The target is an RNA-binding protein from Leptotrichiaceae.

Target sequence: MSKYLKTVSFWIDELIQDKDKYEIKEETQGKNLNIYVDVQKSCMGKIIGRNGNIITAIRNQINTISKKDKMNVKIIVKDI

Starting minibinder sequence: MSIEERIKLNNSVADTAKKDTGDEEMRNKLLRAVLAAFYIMIDDPEEAIKGMLEFAKNNGLSEEFVKSVIKRVEEQ

Modelled complex:
Amino acid sequence: MSKYLKTVSFWIDELIQDKDKYEIKEETQGKNLNIYVDVQKSCMGKIIGRNGNIITAIRNQINTISKKDKMNVKIIVKDI
Amino acid sequence: MSIEERIKLNNSVADTAKKDTGDEEMRNKLLRAVLAAFYIMIDDPEEAIKGMLEFAKNNGLSEEFVKSVIKRVEEQ
């Protein structure tokens, strides 16, 4: 489990607080890391936030660190 | 993580919290996420804890608040 996955997982756990309503996993290929966040449709707004401000904050936090590590990290959110 | 990177991390989340939430519960969630990032992402444990405590003090959060975040991260 990467530090990026641990950090994103903490965010999602804060925002949703019901582990039955989301699933998180990562896929790595070289310097590319994809984090898949699958959430129930009713919870999507909690992750995105008004005008996308919450997901933007999460992405900015991750990108600050991935830039230093020379990693290309993408956070992909979809409903299940 | 360098001092510059810690400042940038703090500012990006704090700016988002100020713009979106007038609600203390959501503010505390965002602040916990910053603390968690310090603990998870900074390789040197002493620097990680120092950064968490400094951030908490600057935001009116107790040492107990910091300890609760550490516990949650370790329970993941």

All structures and effects on binding described here are computed predictions, and none has been tested by experiment.

## Design 1

With the starting minibinder as the parent sequence, what follows from glutamine in place of Glu5, isoleucine in place of Ala33, methionine in place of Ala36 and serine in place of Gln76?

Prediction: The design ranks far worse and cannot be placed reliably on the target. In the parent sequence, Ala33 and Ala36 on helix 2 lie against the target's Trp11 and Phe10, respectively. Larger side chains may crowd these rings, though no single change can be blamed.

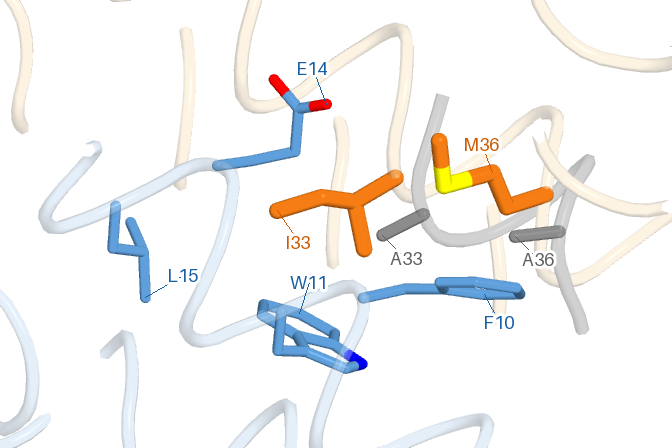
Isoleucine in place of Ala33 and methionine in place of Ala36 near target Phe10 and Trp11, with old side chains gray, new ones orange and target residues blue. Each close-up shows one of several predicted models, with close polar atoms joined by dashes; the text goes by what most predictions agree on, which may be fewer bonds.

## Design 2

How does the binder fare with aspartate in place of Ser2, asparagine in place of Glu5, leucine in place of Ser12 and phenylalanine in place of Lys29?

Prediction: The combination is predicted to be strongly deleterious. Phe29 meets the target's Trp11, Glu14 and Leu15 but loses lysine's hydrogen bond to the Glu14 backbone. The other new residues make no lasting target contact. The lost bond may contribute, but its effect is not isolated.

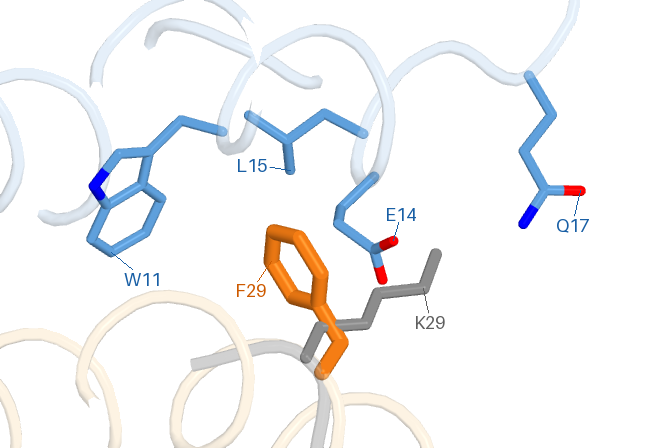
Phenylalanine in place of Lys29, with target Trp11, Glu14 and Leu15.

## Design 3

What does glutamine in place of Arg32 do on helix 2?

Prediction: It ranks worse than the parent sequence. Arginine rests against target Phe10 and forms a salt bridge with target Glu14, whereas glutamine only touches Glu14. Binder Lys29 also loses its hydrogen bond. Positive charge here appears to matter more than the contacts binder Asp20 gains around target Arg50.

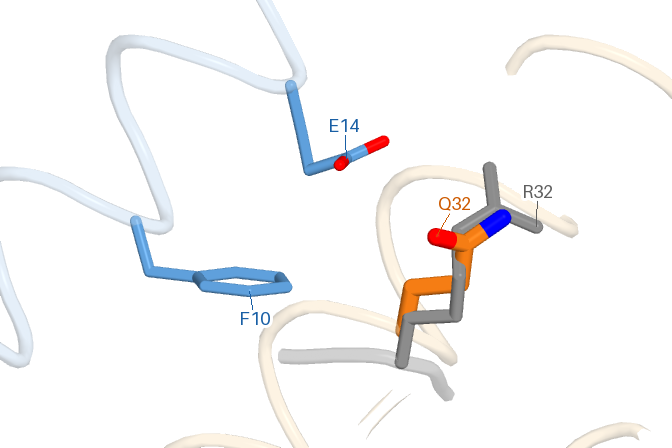
Glutamine in place of Arg32, with target Phe10 and Glu14.

## Design 4

On helix 4, what is the effect of leucine in place of Val69?

Prediction: The change is predicted to be deleterious. Valine only grazes target Phe10, while the longer leucine settles against it. This added hydrophobic contact does not explain the result.

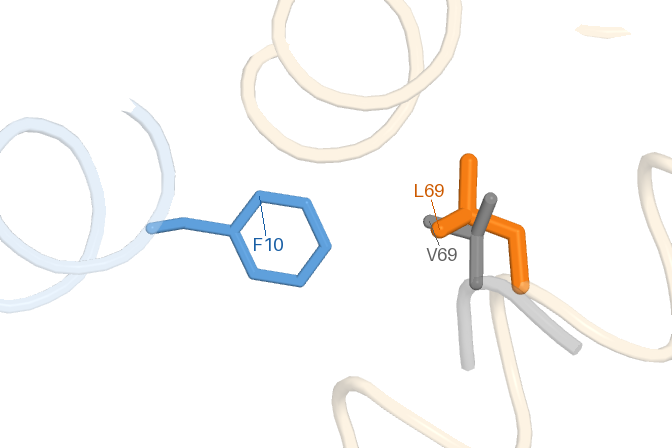
Leucine in place of Val69, with target Phe10.

## Design 5

How does leucine in place of Arg72, also on helix 4, compare?

Prediction: This design ranks worse. Leucine keeps the contact with target Phe10 but cannot form arginine's salt bridge to target Glu14, and binder Lys29 and Gln76 lose hydrogen bonds to the target backbone. Hydrophobic contact alone seems a poor match where a ring adjoins an acidic side chain.

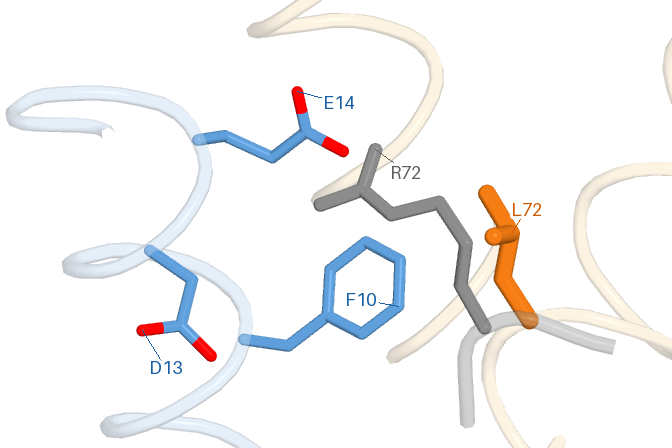
Leucine in place of Arg72, with target Phe10, Asp13 and Glu14.

## Design 6

What happens with isoleucine in place of Leu9, valine in place of both Lys29 and Ala33, and proline in place of Arg72?

Prediction: Together they are predicted to be deleterious. Position 9 shifts from target Gln61 to Thr64 and Ile65, and Val33 reaches target Phe10 as well as Trp11. However, positions 29 and 72 give up their hydrogen bond and salt bridge to target Glu14. Those losses, or proline's tendency to disrupt helices, could be responsible.

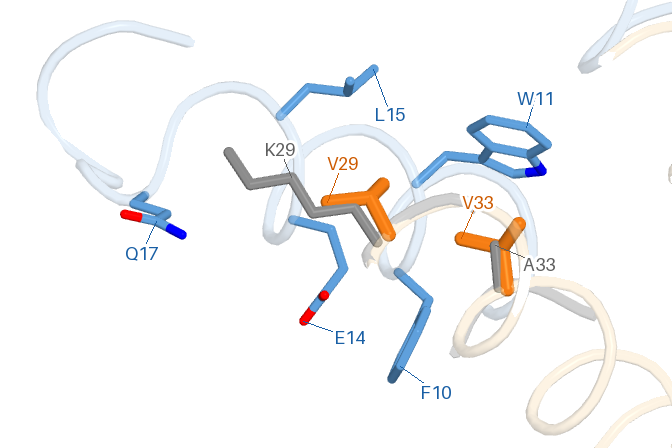
Valine in place of Ala33 and Lys29, with target Phe10, Trp11 and Glu14.

## Design 7

What happens with leucine in place of Met26, serine in place of Lys29, histidine in place of Met41 and lysine in place of Arg72?

Prediction: The design ranks better and becomes the parent sequence. On helix 2, His41 keeps methionine's contacts with target Lys3, Tyr4 and Ile65 while adding a hydrogen bond to Thr7. Ser29 hydrogen-bonds to target Glu14, and position 26 moves from target Leu15 to Ile54. Lys72 pairs with target Asp13 as well as Glu14. Better polar pairing is a plausible reason, but the credit belongs to the whole set.

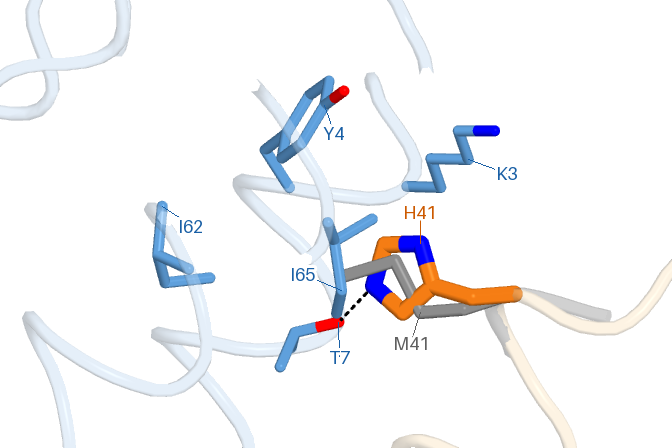
Histidine in place of Met41, with target Lys3, Tyr4, Thr7 and Ile65.

## Design 8

Where does a design rank with arginine in place of Met1, alanine in place of Glu5, proline in place of Ile40 and arginine in place of Lys72?

Prediction: It ranks far worse, and its bound position is uncertain. In the parent sequence, Met1 touches target Ile65, Ile40 lies along target Lys3, Lys6 and Thr7, and Lys72 bridges the acidic pair. Proline may distort helix 2, although the other changes could contribute.

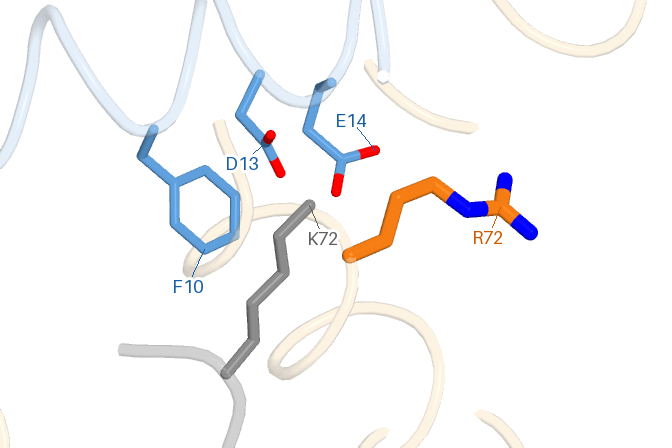
Arginine in place of Lys72, overlaid on the parent's pose, with target Phe10, Asp13 and Glu14.

## Design 9

What does threonine in place of Leu30 do on helix 2?

Prediction: The change is predicted to be neutral and is not kept. Both side chains contact target Trp11, suggesting that a smaller, more polar residue is tolerated here. Binder Asp20 loses its hydrogen bond to target Asn53 without evident cost.

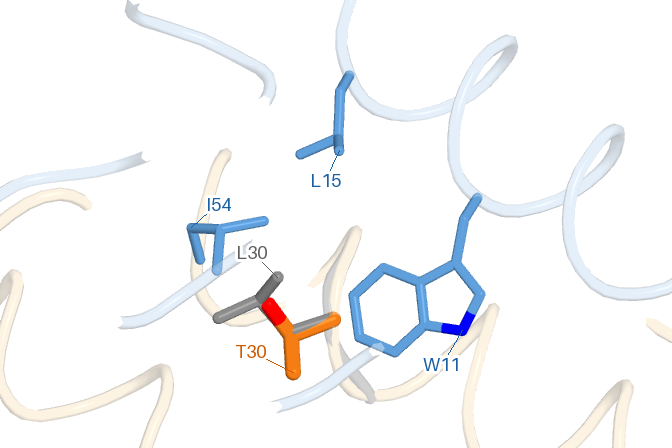
Threonine in place of Leu30, with target Trp11, Leu15 and Ile54.

## Design 10

On helix 1, what is the effect of methionine in place of Lys18?

Prediction: The change is predicted to be strongly beneficial and joins the parent sequence. Lysine has no consistent target contact, and methionine merely brushes target Asn53. Elsewhere, binder Leu9, Val13 and Thr16 gain contacts with target Ile65, Gln61 and Thr56, respectively, while Leu26 leaves target Ile54. The benefit may therefore be indirect, arising from how helix 1 sits.

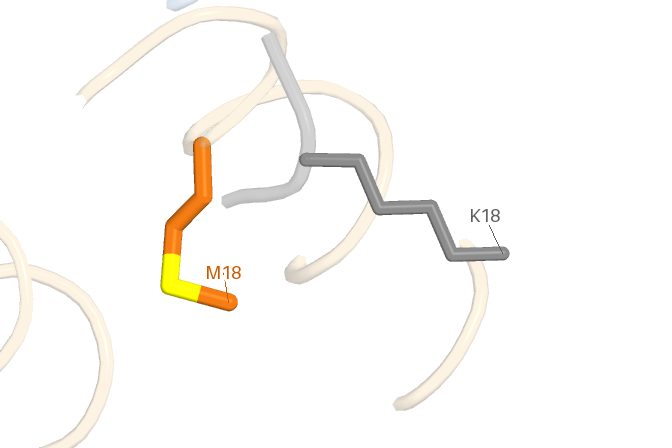
Methionine in place of Lys18, with the old binder overlaid on the new pose and no target residue near enough to draw.

## Design 11

How does the binder fare with histidine in place of Asn10, aspartate in place of Leu26 and phenylalanine in place of both Arg32 and Ala33?

Prediction: It ranks far worse, with no dependable model of the complex. The changes replace Asn10, which hydrogen-bonds to target Gln61, and Arg32, which forms a salt bridge with target Glu14. They also put a large ring where alanine meets target Phe10 and Trp11. Lost polar pairing and crowding are both plausible causes.

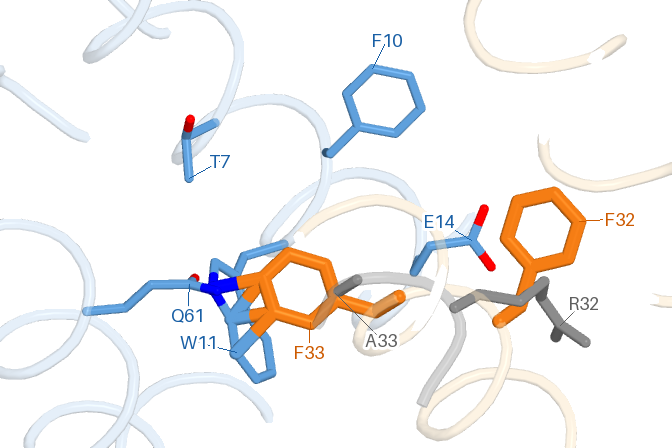
Phenylalanine in place of Ala33 and Arg32, with target Phe10, Trp11 and Glu14.

## Design 12

What follows from tryptophan in place of Asp20, in the loop after helix 1?

Prediction: A strongly deleterious effect is predicted. Aspartate skims target Arg50, whereas tryptophan finds no stable partner. Binder Val13 loses target Ala57 and Gln61, and binder Thr16 loses target Thr56. Despite gains along helix 2, the bulky ring may unsettle helix 1.

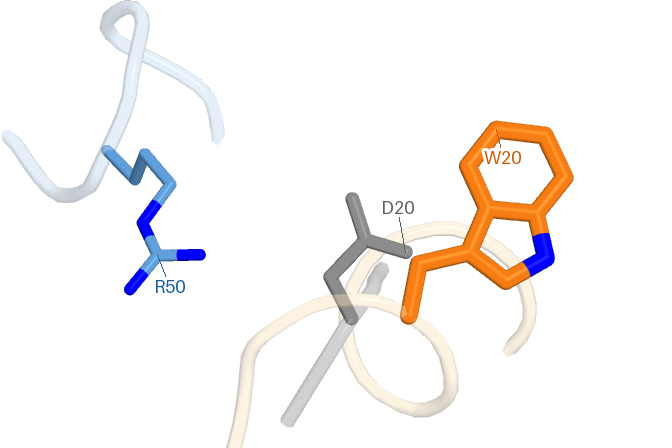
Tryptophan in place of Asp20, with target Arg50.

## Design 13

What happens with isoleucine in place of Val13, lysine in place of Arg32, alanine in place of Val34 and arginine in place of His41?

Prediction: The combination ranks far worse, and its contacts cannot be assigned reliably. In the parent sequence, both valines touch target Trp11, Arg32 pairs with target Glu14, and His41 hydrogen-bonds to target Thr7. Reshaping all these sites may spoil the fit, but their effects cannot be separated.

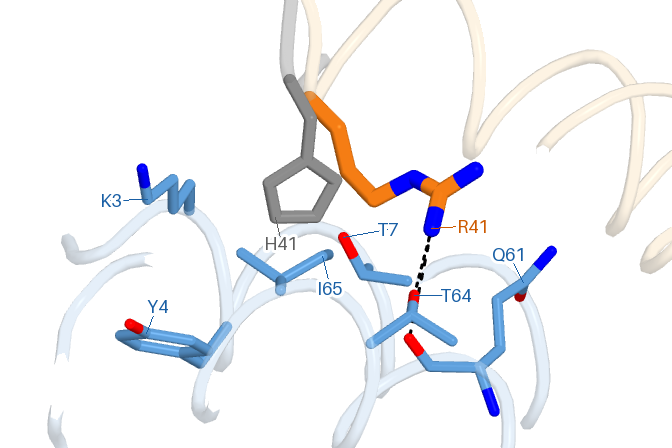
Arginine in place of His41, with target Lys3, Tyr4, Thr7 and Ile65.

## Design 14

How does valine in place of Thr16, on helix 1, compare?

Prediction: Valine ranks worse. Threonine lies against target Thr56 and Ala57, but valine makes no persistent contact, and binder Val13, Leu30 and Val34 also lose contacts. Since the two side chains are similar in shape, threonine's hydroxyl may help position this region.

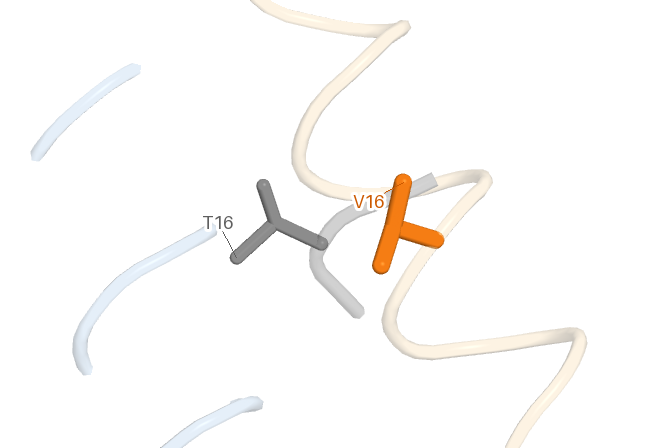
Valine in place of Thr16, with the old binder overlaid on the new pose and no target residue near enough to draw.

## Design 15

What does leucine in place of Ala33 do?

Prediction: It is predicted to be strongly deleterious. Alanine sits against target Phe10 and Trp11, while leucine trades Phe10 for target Ile58. Binder Met1, Val13 and Thr16 lose target Ile65, Trp11 and Thr56, respectively. The extra bulk probably displaces helix 1 from its seat.

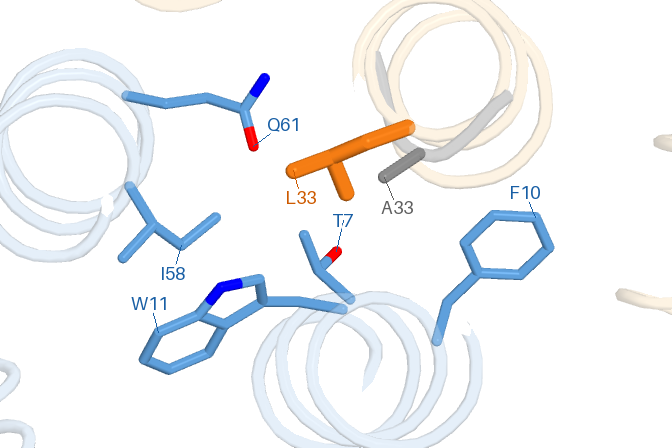
Leucine in place of Ala33, with target Phe10, Trp11 and Ile58.

## Design 16

Where does a design rank with glutamate in place of Asp20?

Prediction: It ranks worse. Where aspartate has only a glancing contact, glutamate makes a backbone hydrogen bond to target Arg50 and a hydrogen bond to target Asn53. Yet binder Asn10 and Val13 lose target Gln61, and binder Thr16 loses target Thr56. As with tryptophan, a larger residue here seems to cost helix 1 contacts, even with the charge preserved.

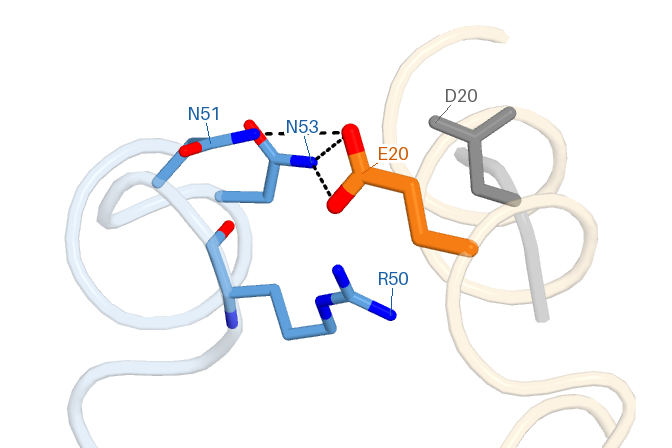
Glutamate in place of Asp20, with target Arg50, Asn51 and Asn53.

## Design 17

What follows from glutamine in place of both Asp20 and Ile40, with tyrosine in place of both Ser29 and His41?

Prediction: The set is predicted to be strongly deleterious, and no trustworthy bound arrangement emerges. Ser29 and His41 supply hydrogen bonds to target Glu14 and Thr7 in the parent sequence, and Ile40 supplies nonpolar contact. The larger tyrosines may not fit, though the cause remains unresolved.

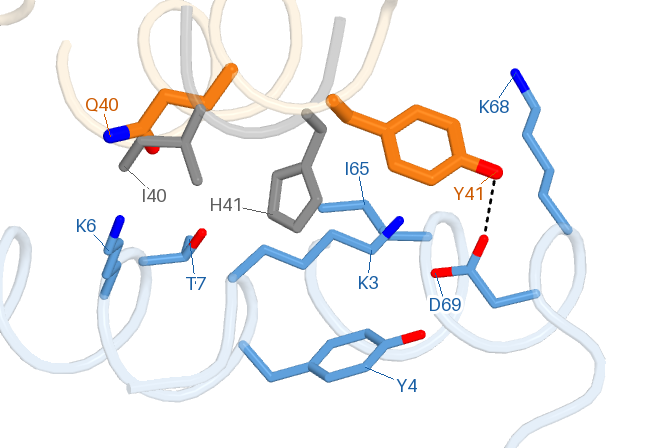
Tyrosine in place of His41 and glutamine in place of Ile40, with target Lys3, Tyr4, Lys6 and Thr7.

## Design 18

What is the effect of isoleucine in place of Ala33 on its own?

Prediction: The design ranks far worse. Isoleucine retains target Phe10 and Trp11 and adds Glu14, but binder Met1, Val13 and Thr16 each lose contact with part of the target. Leucine affects the same residues, which suggests that position 33 has little spare room.

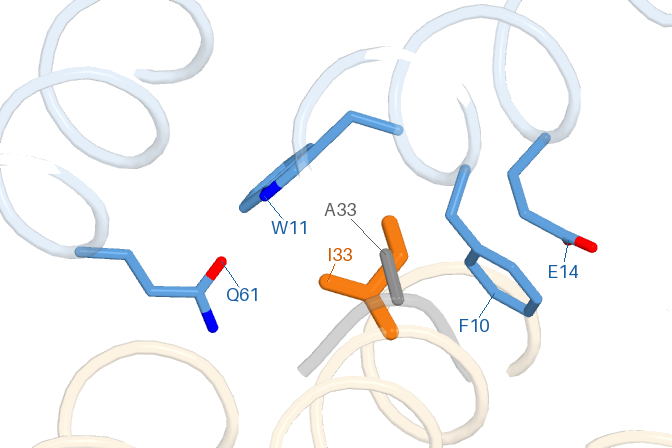
Isoleucine in place of Ala33, with target Phe10, Trp11 and Glu14.

## What the predictions favor

Design 10 is the best overall and ranks far better than the start, with a confidently modeled interface. It combines Met18 with Leu26, Ser29, His41 and Lys72 from Design 7.

Final sequence: MSIEERIKLNNSVADTAMKDTGDEELRNSLLRAVLAAFYIHIDDPEEAIKGMLEFAKNNGLSEEFVKSVIKKVEEQ

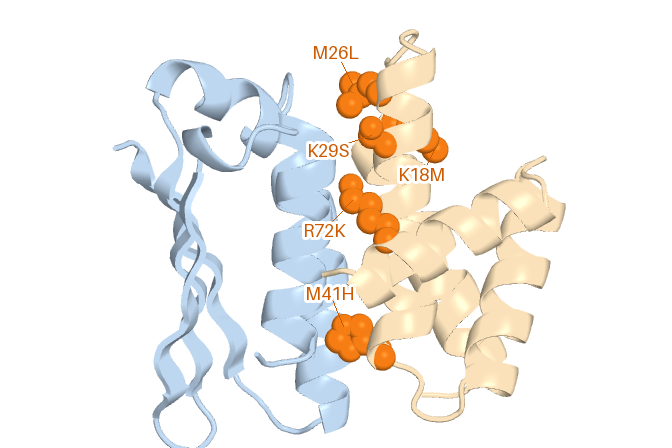
The final complex, with the target pale blue, the binder pale orange and side chains that differ from the start as orange spheres.

The predictions favor a close nonpolar fit around target Phe10 and Trp11, supplied by binder Val13, Ala17, Leu30, Ala33, Val34, Ala36 and Val73. Alanine is preferred at position 33, while position 30 tolerates threonine. Beside the rings, target Asp13 and Glu14 favor positive charge at binder positions 32 and 72, accompanied by a hydrogen bond from position 29.

Binder Ile40 and His41 cover the target's first helix around Lys3 and Thr7, combining nonpolar contact with a hydrogen bond. On binder helix 1, Leu9, Asn10, Val13 and Thr16 engage the target from Thr56 to Ile65, an arrangement that ranks best with methionine at 18, threonine at 16 and aspartate at 20. The predictions argue against enlarging positions 20, 33 or 69, removing the charge at 32 or 72, and gaining a local contact at the expense of those along helix 1.